A surface that mixes aliphatic side chains with charged and amide groups poses a double problem: a binder must cover the nonpolar patches without stranding polar groups away from water. The largely helical site considered here, on a helicase-associated domain-containing protein from Prevotellaceae, was such a surface, and the binder was a nanobody. All structures and binding changes were computed for each variant, not measured.

Target sequence: MTQDERWMTKYNEVVEFIESNHRNPSKHRIEEHDMLNWLKANRKRMNAGELKPERVELFNRLLAMCEQHKHINQWK

Starting nanobody: QVQLVESGGGLVQAGGSLRLSCAASGRTDSIDSMGWFRQAQGKEREFVATIIWKKGNTYYTNSVKGRFTISRDDATNTVYLQMNSLKPEDTAIYYCAAYPPPDGDDDDDGFLYIYWGQGTQVTVSS

Predicted structure:
């Protein structure tokens, strides 16, 4: 599996998790730590200008999803 | 706490141009990058462009490359989106976003947190 295929596999896993559970991954659930660590690592690389351009687009879509579900959960 | 105020939206004919502005105020020293998203009625919010504050790297979604340019004025903590060759499919509410540093915050909310503006409407008529 190429590095790009591995990245896309994890991206899709995180997207599916959020859509299915209507919430972001939690640090309080050990089975979700891998997704959180992946999110943190990509956030750091993006902010440092070190994330591949095609991944920046996808990752920002994911961040918008995370923020949307966070706000929905807080409201009701 | 960071507040973001967008301006520059409006109605324009296809092929026209608009320049959006987003002024950041408050604790702006806690912003690593800024960007723009948009949301058309009945659609999901989508990424448009971002600029990394220190390095100046810019990134765009494919549908706007060559037409939109993101830039920054360091003196005023303002980010701009120059939108040229506008198409009806660019019609949306455009949101400014600011990204705090992904520091050693162990809180789930910390690394996922994005500051959002209230949005400015852009309408492109055919």
């Amino acid at each position: 599996m190429t590095q790009d295929e591995r990245w896309m596999t994890k991206y899709n896993e995180v997207v599916e998790f959020i859509e299915s559970n209507h919430r972001n991954p939690s640090k309080h659930r050990i089975e979700e730590h891998d997704m959180l660590n992946w999110l943190k690592a990509n956030r750091k690389r993006m902010n440092a200008g070190e994330l591949k351009p095609e991944r920046v687009e996808l990752f920002n879509r994911l961040l918008a999803m995370c923020e949307q579900h966070k706000h929905i959960n807080q409201w009701k | 706490q960071v507040q973001l105020v967008e301006s520059g939206g409006g109605l324009v004919q296809a092929g026209g141009s608009l320049r959006l502005s987003c002024a950041a105020s408050g604790r702006t020293d806690s912003i690593d990058s800024m960007g723009w998203f948009r949301q058309a009625q009945g659609k999901e919010r989508e990424f448009v462009a971002t600029i990394i504050w220190k390095k100046g790297n810019t990134y765009y979604t494919n549908s706007v490359k060559g037409r939109f340019t993101i830039s920054r004025d360091d003196a005023t903590n303002t980010v701009y989106l120059q939108m040229n060759s506008l198409k009806p499919e660019d019609t949306a509410i455009y949101y400014c976003a600011a990204y705090p540093p992904p520091d050693g915050d162990d809180d789930d909310d910390g690394f996922l947190y994005i500051y959002w503006g209230q949005g400015t409407q852009v309408t492109v008529s055919s």

Residues were numbered sequentially along each chain, not by an antibody scheme. The starting nanobody met the target with all three complementarity-determining regions (CDRs) and part of its framework. Each mutant was made from, and compared with, the best design so far, termed the baseline.

## Mutant 1: Pro101Ala

Pro101Ala, in CDR3, rendered the binder less sticky toward the target in the prediction. The proline had only grazed target Asn47, and the alanine made similarly marginal contact with Arg43, while binder Pro102 lost its packing against target Lys44. The proline ring may have mattered more for restraining the loop than for any contact of its own.

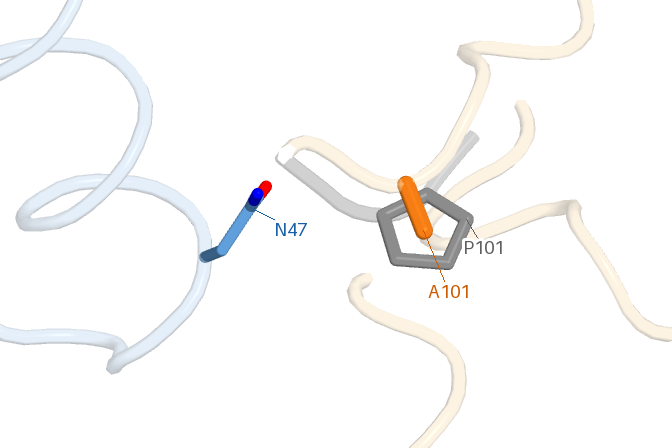
Pro101Ala, with the old side chain in gray, the new one in orange and target Asn47 in blue. Throughout, dashed lines are the polar contacts of just the one model drawn; some don't hold up in repeat predictions, and the text doesn't count them.

## Mutant 2: Pro100Gln

The preceding CDR3 residue was changed by Pro100Gln, and predicted binding was impaired. The proline backbone had hydrogen-bonded to target Arg43, whereas glutamine found no stable contact and the binder shifted. Binder Leu112 and Ile114 gained packing against target Arg43 and Glu67, respectively, but binder Tyr99 and Pro102 lost theirs against Arg43 and Lys44. Proline probably held the backbone in position for its hydrogen bond.

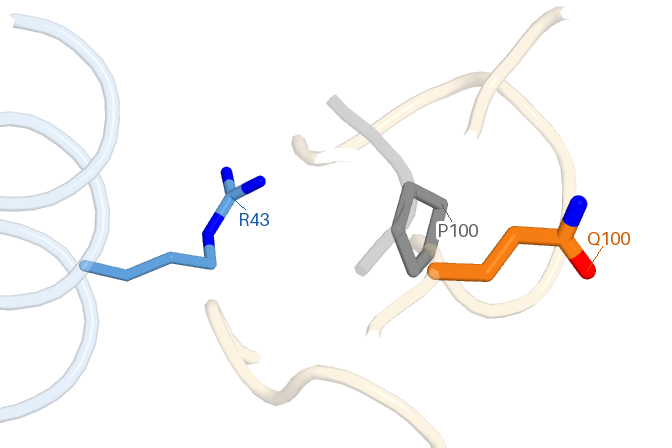
Pro100Gln shown with target Arg43.

## Mutant 3: Pro101Tyr

Pro101Tyr was predicted to be unfavorable for binding. Despite its size, tyrosine merely exchanged proline's faint contact with target Asn47 for one with Arg43. Binder Ile114 gained packing and a backbone hydrogen bond with target Glu67, which apparently did not make up for losing the proline.

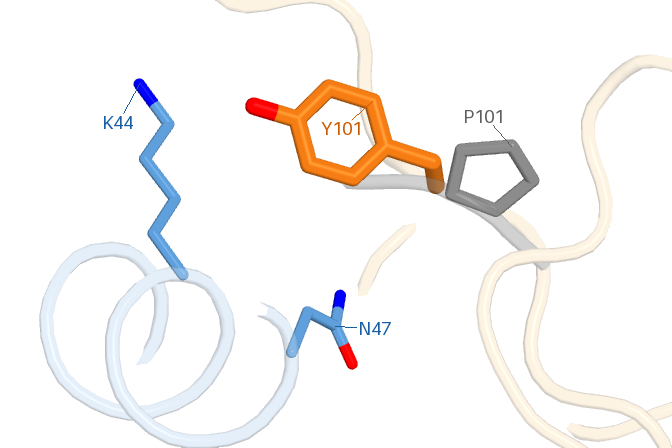
Pro101Tyr shown with target Lys44 and Asn47.

## Mutant 4: Pro101Phe

Pro101Phe left the modelled binder less adherent to the target. Phenylalanine brushed target Asn47, as proline had, and also Arg43. Binder Asp32 gained a salt bridge to target Arg43 and binder Ile114 a backbone hydrogen bond to Glu67, while binder Pro102 lost its packing against Lys44. With small and aromatic replacements all faring worse, backbone restraint was the likeliest role of Pro101.

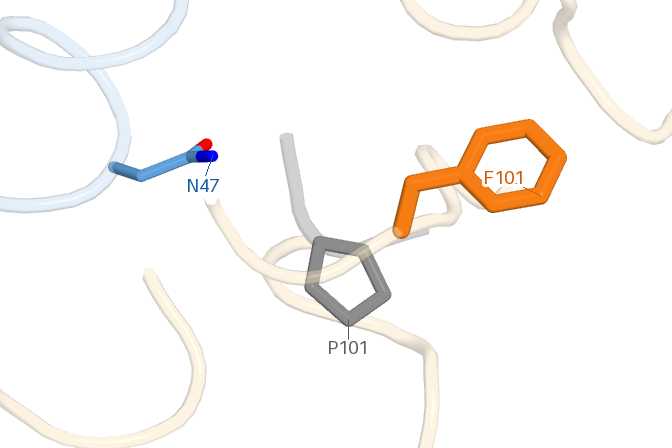
Pro101Phe shown with target Asn47.

## Mutant 5: Asp109Trp

CDR3 was altered by Asp109Trp, with essentially no net effect on predicted binding. Neither aspartate nor tryptophan held a persistent contact with the target, which may explain why so large a chemical change mattered so little. The starting design remained the baseline.

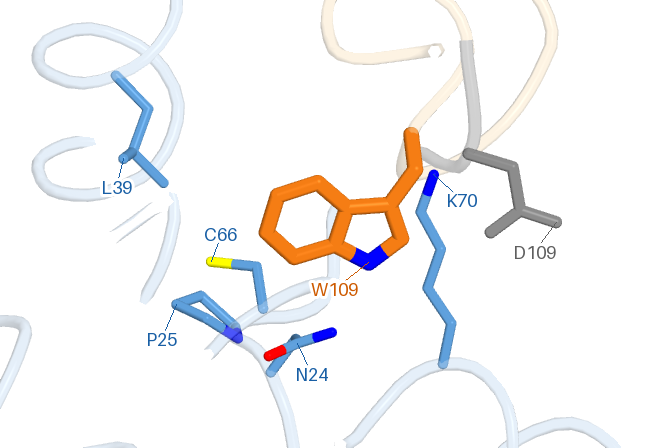
Asp109Trp shown with target Asn24, Pro25, Leu39, Cys66 and Lys70.

## Mutant 6: Tyr59Leu

Tyr59Leu, in CDR2, was strongly unfavorable for computed binding. Tyrosine had rested against target Pro53 and Val56, a nonpolar patch well suited to a flat ring. With leucine, the binder could not be placed reliably, so no new contacts could be assigned. Hydrophobicity alone seemed insufficient here.

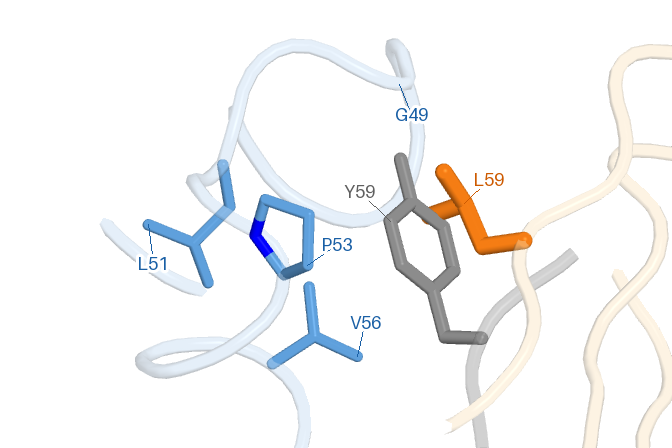
Tyr59Leu shown with target Gly49, Leu51, Pro53 and Val56.

## Mutant 7: Leu112Phe

Leu112Phe, in CDR3, was predicted to make the binder stickier toward the target. Leucine had only skimmed target Asn24, Leu39, Arg43, Leu63, Cys66 and Glu67, whereas phenylalanine packed against Leu39, Lys40, Arg43 and Leu63. The larger ring plausibly filled space between the two target leucines and the aliphatic stems of the basic residues. This mutant became the baseline.

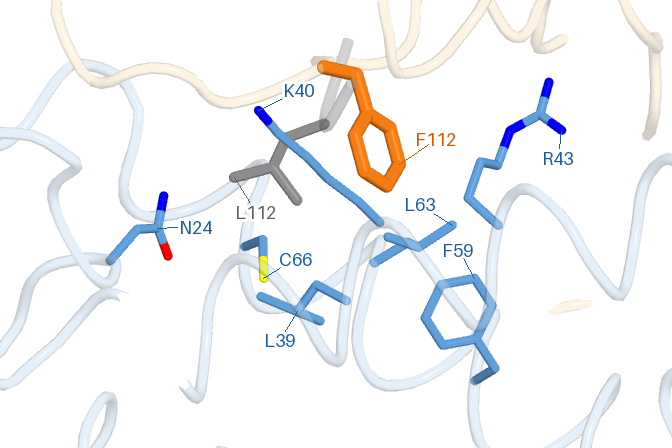
Leu112Phe shown with target Asn24, Leu39, Lys40, Arg43, Phe59, Leu63 and Cys66.

## Mutant 8: Asp109Gln

Introducing Asp109Gln into the new baseline impaired predicted binding. In this background, binder Asp109 formed a backbone-to-backbone hydrogen bond with target Lys27. Glutamine lacked that bond and only lightly touched target Lys70 and Gln74. Because the lost bond involved the main chain, the side chain may have acted through loop conformation or charge. Aspartate was retained.

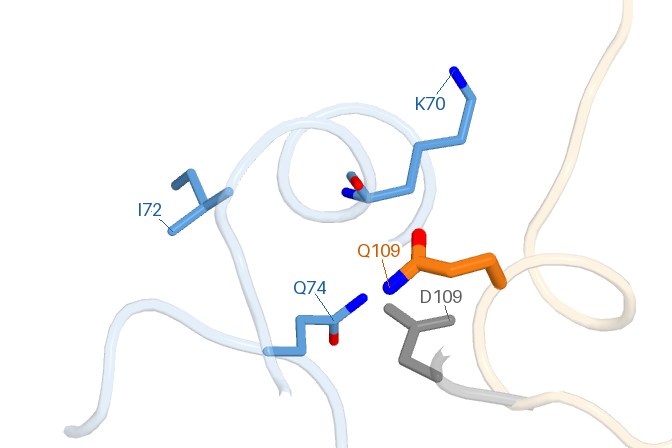
Asp109Gln, with the old binder overlaid on the new pose, shown with target Lys70, Ile72 and Gln74.

## Mutant 9: Tyr113Gln

Tyr113Gln, in CDR3, was favorable for modelled binding. Tyrosine had hydrogen-bonded to target Asn24 and lain against Lys70, while glutamine made only glancing contact with Arg43, Glu67 and Lys70. Binder Lys55 also lost its hydrogen bond to the target Ala48 backbone, and binder Tyr99 and Pro102 lost packing against target Met46 and Lys44, respectively. These contact changes did not explain the gain. The mutation was carried forward with Leu112Phe.

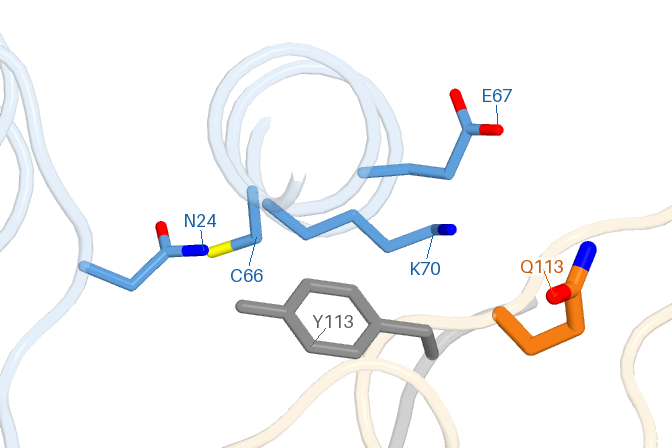
Tyr113Gln shown with target Asn24, Cys66, Glu67 and Lys70.

## Mutant 10: Asp32Tyr

Asp32Tyr, in CDR1, loosened the binder's predicted hold on the target. Aspartate had both packed against and hydrogen-bonded to target Asn47, but tyrosine kept only the packing. Binder Lys55 and Asn57 gained hydrogen bonds to the target backbone at Ala48 and Gly49, respectively. The pairing of a compact carboxylate with the asparagine amide may have been worth more than these additions, and Asp32 was kept.

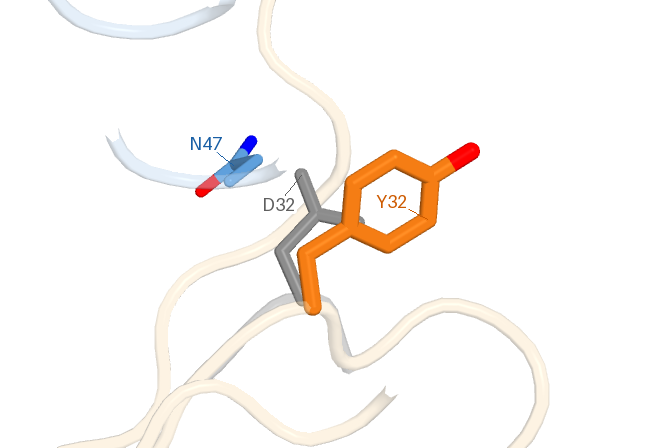
Asp32Tyr shown with target Asn47.

## Mutant 11: Tyr99Met

The CDR3 mutation Tyr99Met was followed by an enhancement of computed binding. Tyrosine had hydrogen-bonded to target Asn60 and packed against Leu63, and methionine preserved only the Leu63 contact. A flexible, nonpolar chain might have fitted beside that leucine with less strain, although the contacts alone did not account for the result. Met99 joined Phe112 and Gln113 in the baseline.

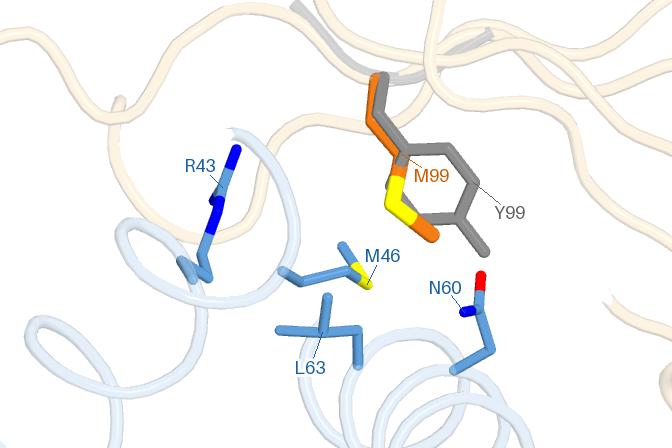
Tyr99Met shown with target Arg43, Met46, Asn60 and Leu63.

## Mutant 12: Tyr59Leu in the updated baseline

Tyr59Leu was again predicted to be highly unfavorable for binding. Without the tyrosine that had covered target Pro53 and Val56, no dependable arrangement of the complex emerged. The three accumulated CDR3 mutations had evidently not relieved the dependence on this CDR2 residue.

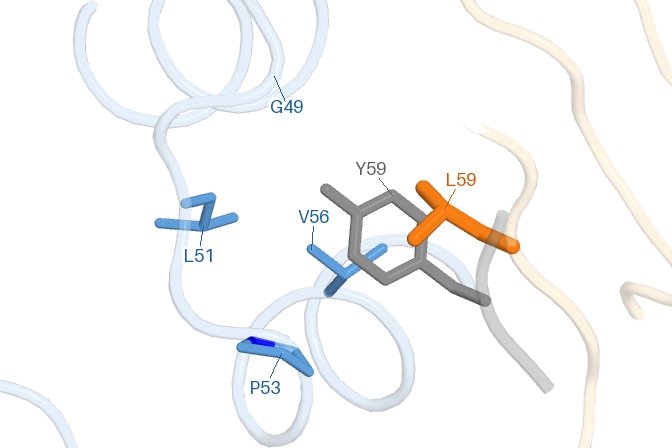
Tyr59Leu shown with target Gly49, Leu51, Pro53 and Val56.

## Mutant 13: Thr50Asp

Thr50Asp, in CDR2, rendered the modelled binder far less sticky toward the target. Threonine had lightly contacted target Val56 and Asn60, and aspartate grazed only Asn60. So small a contact change did not explain so large a loss. One possibility was that the carboxylate was partly removed from water with no positive partner to compensate. Threonine stayed.

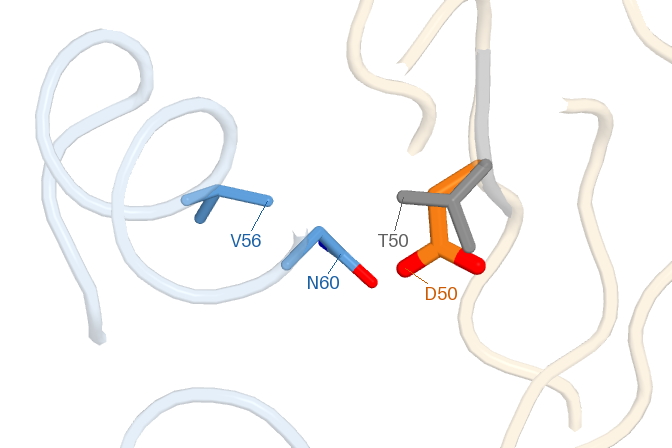
Thr50Asp shown with target Val56 and Asn60.

## Mutant 14: Tyr59His

When the binder was changed by Tyr59His, predicted binding declined. Histidine sat against target Pro53 and Val56 as tyrosine had, and the penalty was smaller than with leucine. A flat ring thus appeared to preserve the contact, though the smaller, more polar imidazole probably covered the patch less well.

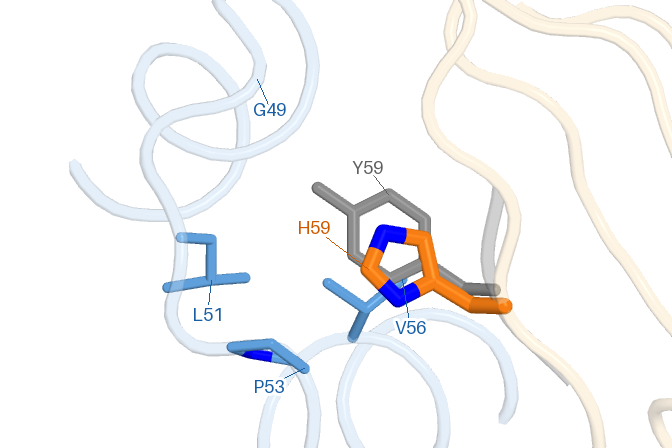
Tyr59His shown with target Gly49, Leu51, Pro53 and Val56.

## Mutant 15: Ile114Phe

Ile114Phe, in CDR3, was computed to be unfavorable for binding. Isoleucine had packed against target Glu67, and phenylalanine added Leu63 and Ala64, while binder Met99 gained packing against target Arg43 and Met46. The broader contact offered no explanation for the loss, unless it came at the price of crowding. Isoleucine was retained.

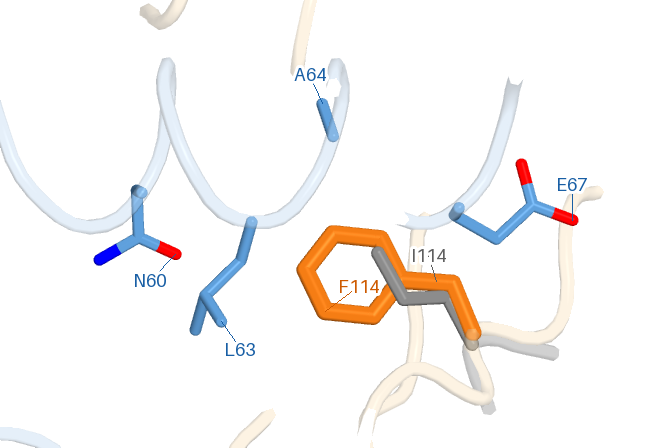
Ile114Phe shown with target Asn60, Leu63, Ala64 and Glu67.

## Mutant 16: Tyr59Lys

Tyr59Lys greatly weakened the binder's predicted grip on the target. Whereas tyrosine had lain against target Pro53 and Val56, the lysine mutant could not be positioned with confidence. A flexible, charged chain was presumably a poor substitute for a ring on this nonpolar patch, and the baseline stood.

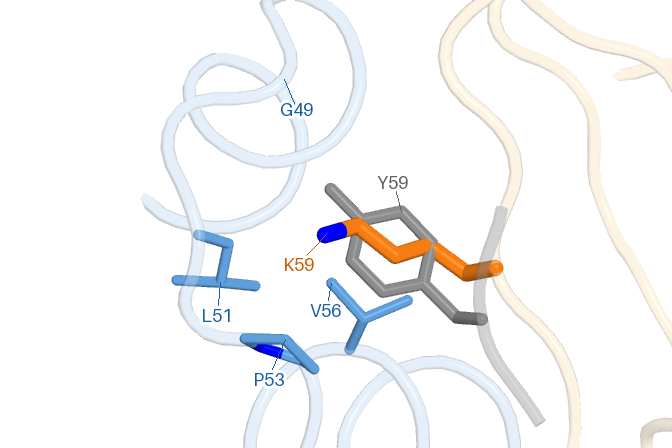
Tyr59Lys shown with target Gly49, Leu51, Pro53 and Val56.

## The final design and the site's preferences

The best design combined Tyr99Met, Leu112Phe and Tyr113Gln. It was predicted to bind far better than the starting nanobody, and its interface was modelled with confidence.

Final sequence: QVQLVESGGGLVQAGGSLRLSCAASGRTDSIDSMGWFRQAQGKEREFVATIIWKKGNTYYTNSVKGRFTISRDDATNTVYLQMNSLKPEDTAIYYCAAMPPPDGDDDDDGFFQIYWGQGTQVTVSS

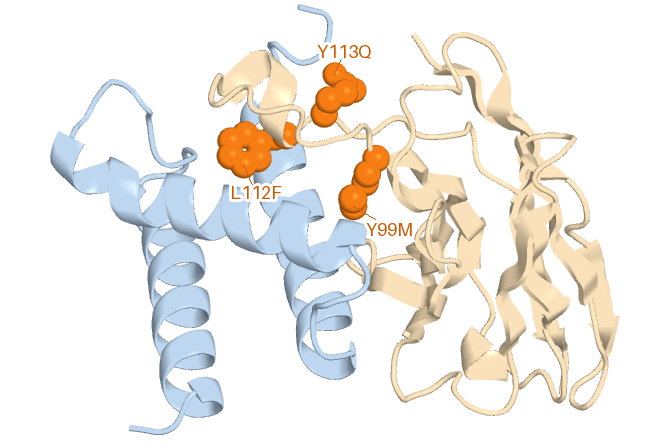
The final complex, with the target in pale blue, the binder in pale orange and side chains differing from the start as orange spheres.

The predictions favored aromatic rings over the target's aliphatic patches. Binder Tyr59, against target Pro53 and Val56, outperformed every replacement tried. Phenylalanine was preferred to leucine at binder position 112, where it finally lay against target Asn24, Leu39, Cys66 and Lys70. Elsewhere, non-aromatic side chains did better: binder Met99 against target Leu63, binder Ile114 against Glu67 and, for unclear reasons, glutamine at binder position 113.

The predictions also favored keeping binder Asp32 for its hydrogen bond to target Asn47, and binder Pro100 and Pro101, probably to shape the backbone presented to target Arg43. Other parts of the final interface were never varied. Binder Phe111 covered target Leu39, Lys40 and Arg43, binder Asp107 formed a salt bridge with target Lys27, and framework Phe37, Phe47, Thr61 and Trp116 lined the target helix from Glu57 to Glu67.

By these predictions, the changes most to be avoided were leucine or lysine at binder position 59 and aspartate at position 50. Replacing Pro100 or Pro101, or placing tyrosine at 32, histidine at 59, glutamine at 109 or phenylalanine at 114, was also disfavored, even where new contacts appeared.